The target is an XRE-family helix-turn-helix domain from a DNA-binding transcriptional regulator of Flavobacterium terrigena.

Target sequence: MFTCKTNIKINIDIMSIDLQEIELYQKLIGLKVKELRVARNMSQNDLAFLCELDKQSISRIERGKTNITLKTSLILSKAFNVKIYDFYNIDVK

Starting nanobody, numbered sequentially along the chain like the target: QVQLQESGGGLVQPGGSLRLSCAASGSPISKYFLGWYRQPPGKQREWVATIHPDGSTNYADSVKGRFAISRDNAKNTVYLQMNDLKPEDTAVYYCNANFRRRISWGQGTQVTVSS

Modelled complex:
């Protein structure tokens, strides 16, 4: 393990999106949605009702199993009265 | 669509109490998620309290134990009882009604907590 192999590995990582990173952000956004819902004493059904989404969609979002669309992000932001960027203002460190 | 008008704001000393009212017209409030939000000077609007159609309530941590949301469906009015007020509670208070993406806001009422 010397620098040559490490440099090649670093170069590849810079040029591509890590699948693990995508999954991490989906999970963190889902946790934020759940946090906002629970803080407001809403069930998943309550949030689904307010957003005109089905409960299963809310569940998948909260579990980090879906890449939410811009439309869905906006609908959620209005239901919670937060800015859309609040779902993406995440410190991953 | 429901129209909302807040009242009851004013100047109060720290430790004091105020009761805000939000009169609704155009629709019965019984089926709505109703809430209070506030906007402190120079800050974004923040959630304070919600009352659900089934009567259950929840509060922001900063106001738990001091504020109480309630509603009177017969008068079509939602209330916020604010006790043990602190300078950091100074804000414009807005009531909000939410039903299936239909969101209504009041005009706001100023609450100032100052010695």
């Amino acid at each position: 393990m010397f620098t040559c192999k490490t440099n090649i590995k670093i170069n590849i990582d810079i040029m591509s999106i890590d699948l693990q990173e995508i999954e991490l952000y989906q999970k963190l956004i889902g946790l934020k949605v759940k946090e906002l819902r629970v803080a407001r004493n809403m069930s998943q059904n309550d949030l689904a009702f307010l957003c005109e989404l089905d409960k299963q969609s809310i569940s998948r979002i909260e579990r980090g199993k879906t890449n939410i669309t811009l439309k869905t992000s906006l609908i959620l932001s209005k239901a919670f009265n937060v800015k859309i960027y609040d779902f993406y203002n995440i410190d991953v460190k | 669509q429901v129209q909302l008008q807040e009242s009851g704001g004013g100047l109060v000393q720290p430790g004091g109490s105020l009761r805000l009212s939000c009169a609704a017209s155009g629709s019965p409030i019984s089926k709505y998620f109703l809430g209070w939000y506030r906007q402190p000077p120079g800050k974004q609007r923040e959630w304070v309290a919600t009352i659900h159609p089934d009567g259950s309530t929840n509060y922001a941590d900063s106001v738990k134990g001091r504020f109480a949301i309630s509603r009177d469906n017969a008068k079509n009015t939602v209330y916020l009882q604010m006790n043990d007020l602190k300078p950091e509670d100074t804000a414009v208070y807005y009531c909000n009604a939410n039903f299936r993406r239909r969101i209504s806001w009041g005009q706001g009422t100023q609450v100032t907590v100052s010695s």

All structures and binding effects described here come from computation rather than measurement.

What happens when the binder's CDR3 takes the mutation R100H? Predicted binding is weaker. Arg100 lies against the target's Phe49 and Glu52 and forms a salt bridge with the latter, whereas the histidine variant cannot be placed with confidence. Histidine is shorter and mostly neutral, so it may lack the reach or charge that suits this spot.

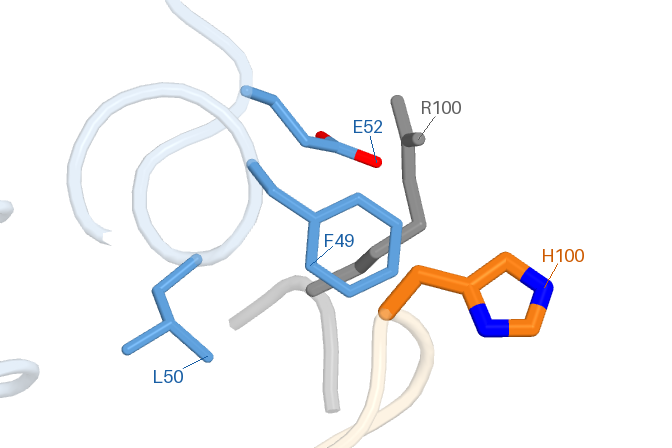
R100H laid onto the earlier pose, with the old side chain gray, the new one orange, and the target's Phe49, Leu50 and Glu52 blue. Each close-up shows one of several predicted models, with close polar atoms joined by dashes; the description keeps to bonds found in a majority of the models.

How does S56D fare in CDR2? It ranks lower than the starting design. Ser56 only grazes the target's Asn41, and with aspartate the pose becomes uncertain. A negative charge may be unwelcome here, though so light a contact explains little.

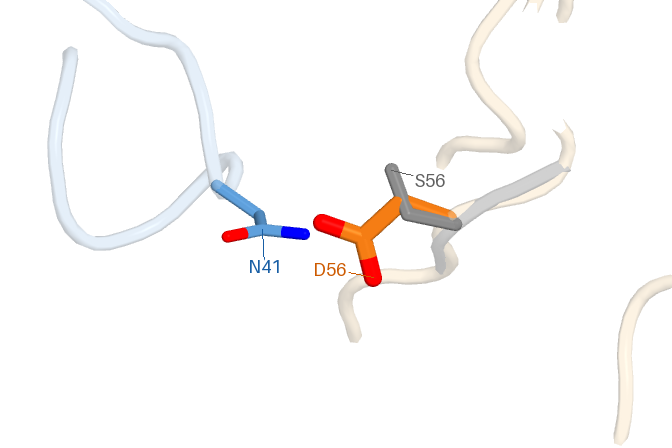
S56D overlaid on the earlier pose, near the target's Asn41.

What does N98M do in CDR3? The variant underperforms in silico. Asn98 rests on Leu50 in a target helix, which might seem to invite a hydrophobic side chain, yet methionine yields no reliable pose. The polar amide may matter more than that neighbour suggests.

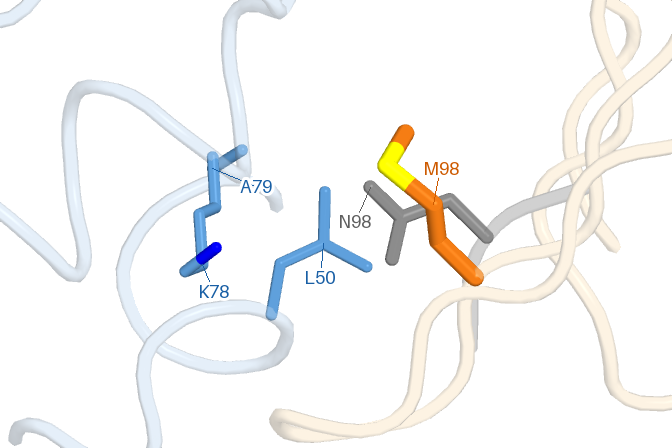
N98M with the target's Leu50, Lys78 and Ala79.

And N98G, at the same position? It too ranks lower, with an uncertain placement. Glycine has no side chain to set against the target's Leu50 and can loosen the loop. Like methionine, it also gives up the amide.

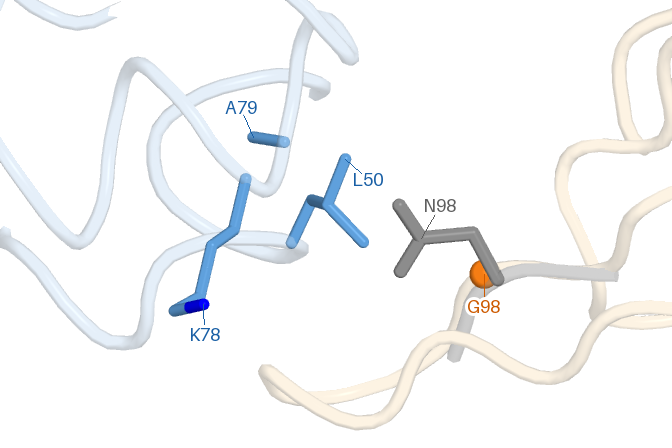
N98G beside the target's Leu50, Lys78 and Ala79.

Next door, what comes of F99T? The modelled interface deteriorates. The binder's Phe99 meets the target's Phe49, ring against ring, and the threonine variant has no dependable pose. A small, branched side chain probably cannot cover that aromatic surface.

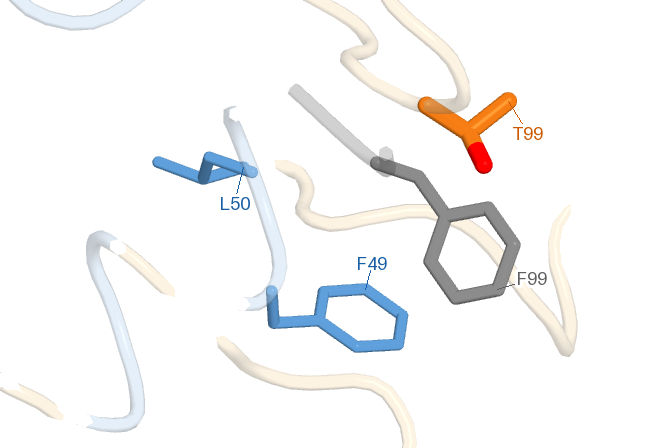
F99T with the target's Phe49 and Leu50.

What about R101T, further along CDR3? Predicted binding weakens, so the starting design is still the running best. Arg101 packs against the target's Cys51, Glu52 and Ile75, makes a salt bridge with Glu52, and hydrogen-bonds to the backbone at Leu50 and Cys51. Threonine seems too short for this combination of jobs, and its complex cannot be modelled confidently.

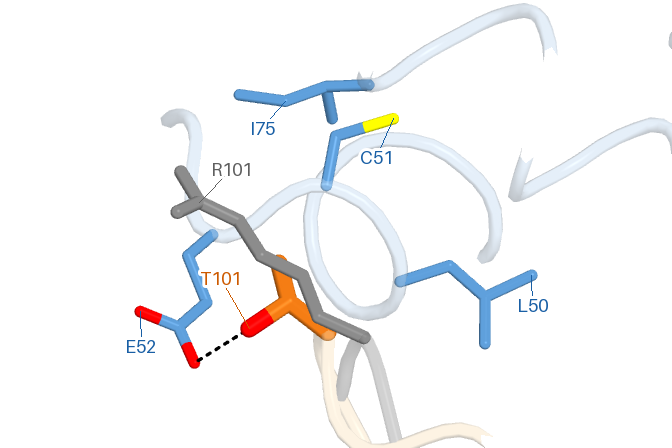
R101T among the target's Leu50, Cys51, Glu52 and Ile75.

Back in CDR2, how does T57Y compare? It outperforms the start in silico by a wide margin and becomes the running best. Thr57 hardly reaches the target's Asn41, while Tyr57 hydrogen-bonds to that loop residue through its backbone. The ring itself makes no evident contact, so it may help indirectly by settling CDR2 in a favorable position.

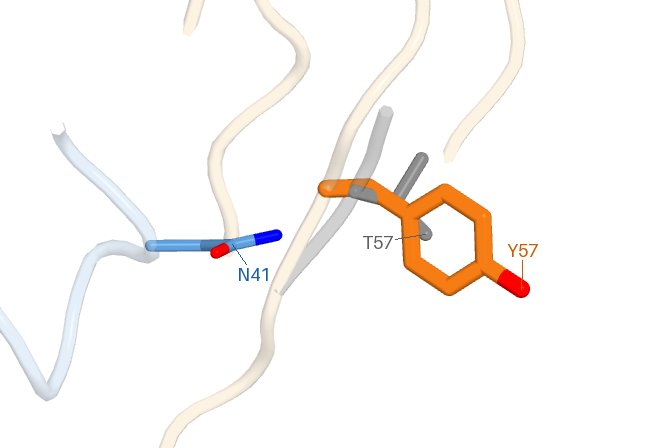
T57Y next to the target's Asn41.

What follows from Y57G? The design ranks lower, and Tyr57 stays. Gly57 loses the hydrogen bond and merely brushes the target's Asn41, much as threonine did. All three residues have a backbone that could make the bond, which suggests that the side chain influences where that backbone sits.

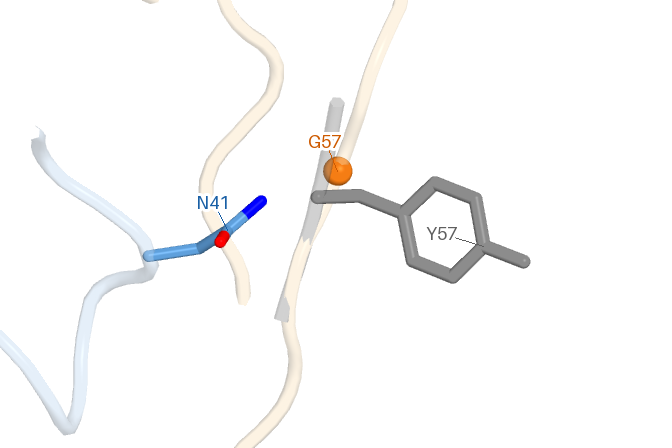
Y57G next to the target's Asn41.

How does the running best respond to R100K? Its rank is essentially unchanged, and Arg100 is kept. Lysine still lies against the target's Phe49 and Glu52 but makes no salt bridge, and elsewhere the binder's His52 stops packing on the target's Asn41 and Met42. Taken with the histidine step, this suggests that a long, positive side chain matters more than the salt bridge itself.

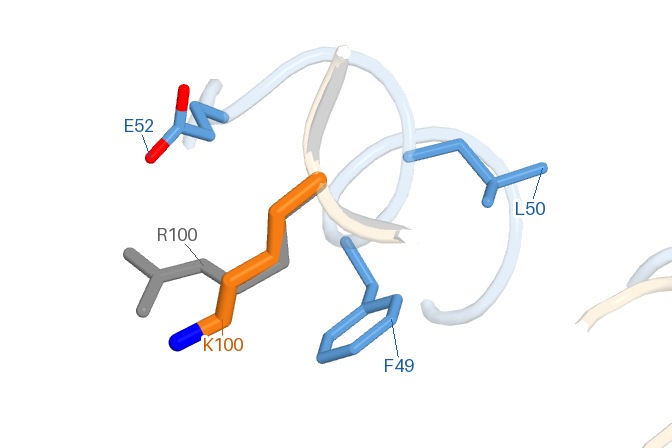
R100K with the target's Phe49, Leu50 and Glu52.

What is the effect of N58H in CDR2? Predicted binding is much weaker. Asn58 hydrogen-bonds to the backbone of the target's Ala39 and leans on Arg40, and histidine trades both for contact with Asn41. The binder's His52 also loses its hydrogen bonds to the Arg40 and Asn41 backbone, along with its packing on Asn41. The bulkier ring appears to disturb a whole network of polar contacts.

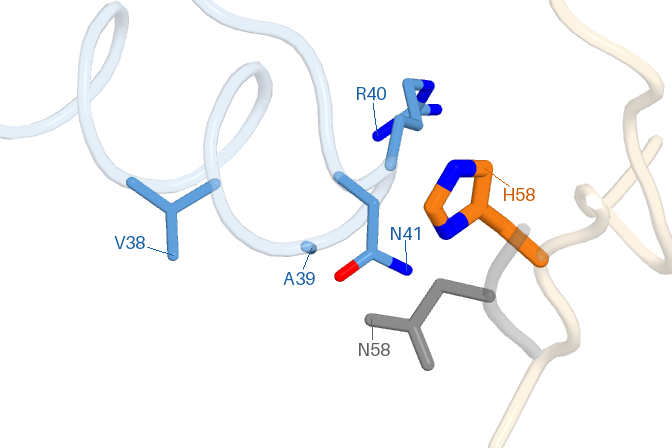
N58H alongside the target's Val38, Ala39, Arg40 and Asn41.

In CDR1, where does F33H leave the design? Far lower in rank. Phe33 spans Asp46, Phe49 and Leu50 on a target helix, and with histidine no convincing pose emerges. This largely hydrophobic patch probably needs more than a smaller, polar ring can offer.

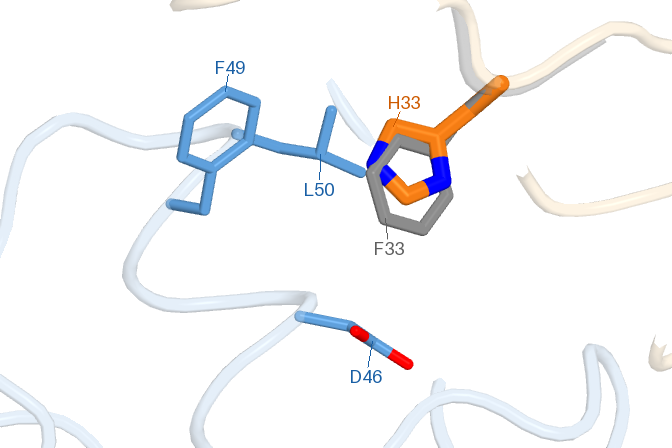
F33H laid onto the earlier pose, with the target's Asp46, Phe49 and Leu50.

What does I103L bring to CDR3? The modelled interface deteriorates sharply. Both isoleucine and leucine pack against the target's Lys78, so the contacts do not explain the result. Isoleucine's branch close to the backbone may help hold the loop's shape.

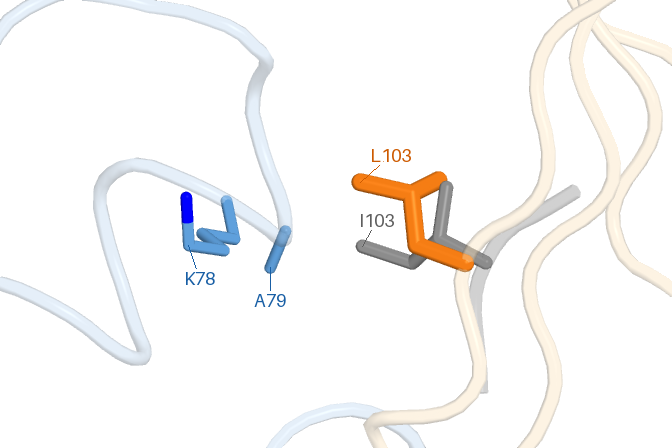
I103L near the target's Lys78 and Ala79.

How do T50W in CDR2 and R101L in CDR3 perform together? The pair underperforms the running best in silico, and neither is kept. The binder's Trp50 retains threonine's hydrogen bond to the target's Arg40 backbone and adds packing on Met42 and Asp46, while the binder's Phe33 also reaches Met42.

Leu101 still touches the target's Cys51 and Ile75 and removes a positive charge near Lys71, but it loses all contact with Glu52 and the hydrogen bonds to Leu50 and Cys51. Those losses may outweigh the gains, in keeping with R101T, although this step cannot separate the two mutations.

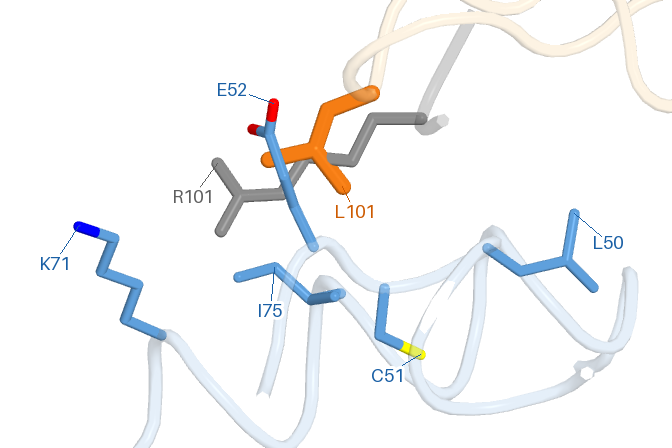
R101L with the target's Leu50, Cys51, Glu52, Lys71 and Ile75.

What happens with F99D? The variant ranks far lower. Phe99's contact with the target's Phe49 gives way to an unresolved binding mode. Like threonine, aspartate lacks a ring, and it also brings a charge to a nonpolar surface, which is probably costly.

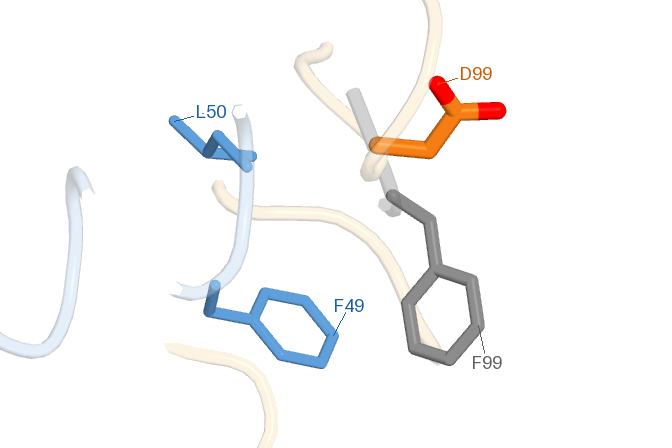
F99D beside the target's Phe49 and Leu50.

What do H52N in CDR2 and F99Y in CDR3 do in combination? Predicted binding is stronger, and both join the running best. The binder's Asn52 keeps the hydrogen bonds to the target's Arg40 and Asn41 backbone while shedding histidine's packing on Asn41 and Met42. Tyr99 keeps a ring against the target's Phe49.

Elsewhere, the binder's Phe33 gains contact with Met42, its Thr50 packs on Arg40, and its Asn98 hydrogen-bonds to the backbone of Ala79. The binder may be seating itself more snugly, but neither mutation can be credited alone.

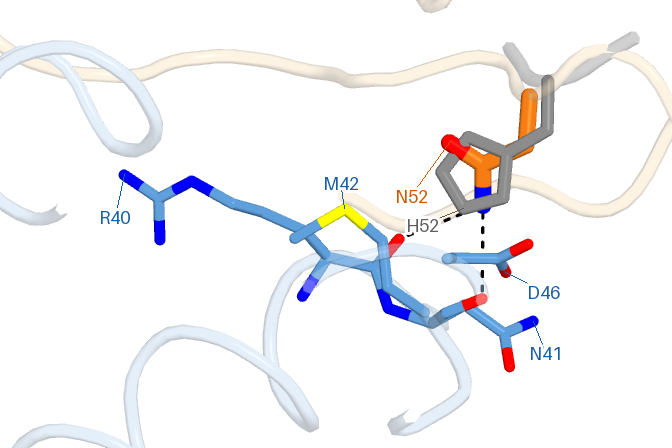
H52N with the target's Arg40, Asn41, Met42 and Asp46.

On this background, how does N98Q fare? The modelled interface improves, making this the running best. Gln98 keeps the hydrogen bond to the target's Ala79 backbone and no longer packs on Leu50. Its extra methylene may let the amide make that bond more comfortably. Methionine and glycine, tried on the starting design, have no side chain able to donate such a bond.

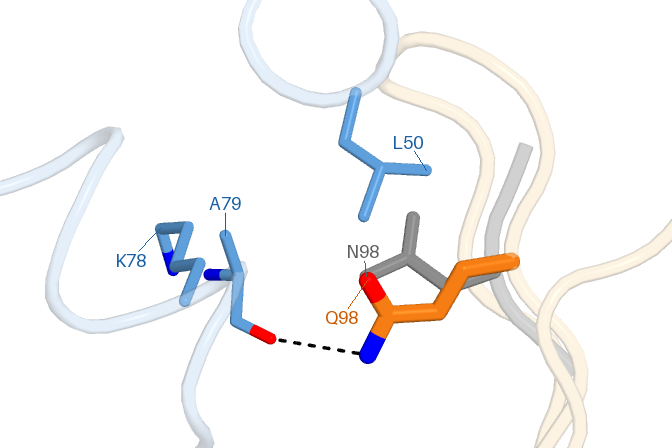
N98Q with the target's Leu50, Lys78 and Ala79.

What does N52D change in CDR2? Predicted binding becomes much weaker, so Asn52 stays. Asparagine hydrogen-bonds to the backbone of the target's Arg40 and Asn41, while the aspartate variant has no trustworthy pose. Histidine and asparagine can both donate hydrogen bonds from their side chains. Aspartate normally cannot, and its charge would likely clash with backbone carbonyls.

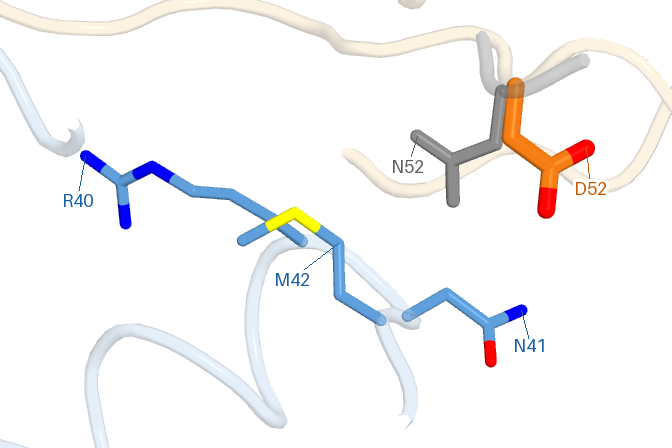
N52D overlaid on the earlier pose, with the target's Arg40, Asn41 and Met42.

The best design overall carries H52N, T57Y, N98Q and F99Y. It ranks far higher than the start, and its interface is predicted with confidence.

Final sequence: QVQLQESGGGLVQPGGSLRLSCAASGSPISKYFLGWYRQPPGKQREWVATINPDGSYNYADSVKGRFAISRDNAKNTVYLQMNDLKPEDTAVYYCNAQYRRRISWGQGTQVTVSS

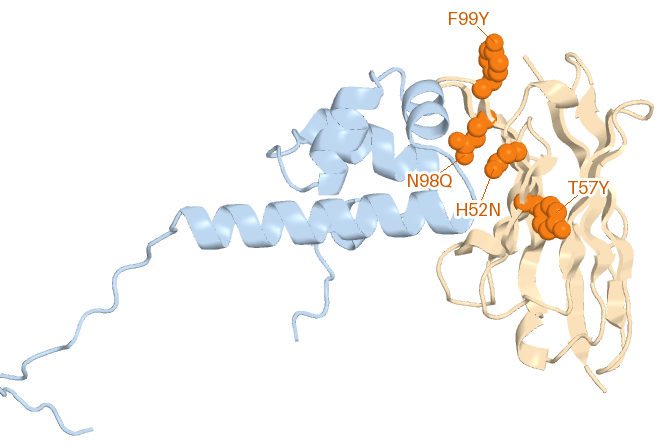
The whole final complex, with the target pale blue, the binder pale orange, and side chains that differ from the start as orange spheres.

So what does this target want from a binder? Along its Ala39 to Asn41 stretch, where a helix runs into a loop, the predictions favor neutral hydrogen-bonding partners for the backbone, here the binder's Asn52 and Asn58. They also favor tyrosine at binder position 57, the single mutation with the largest gain. Over the target's Phe49 and Leu50 they favor large aromatic rings, with phenylalanine at binder position 33 and phenylalanine or tyrosine at 99.

Around the target's Glu52, the predictions favor long, positive side chains: arginine or lysine at binder position 100 and arginine at 101. An amide at 98, preferably glutamine, suits the backbone of the target's Ala79, and isoleucine at 103 suits Lys78. The framework residues Tyr37, Gln44, Arg45, Trp47 and Trp105 also touch the target, but they are never varied, so their preferences are unknown.

By the same predictions, the binder should avoid aspartate at 52, 56 and 99, histidine at 33, 58 and 100, glycine at 57 and 98, methionine at 98, threonine at 99 and 101, and leucine at 103. Even a swap that looks conservative can be costly at this modelled interface.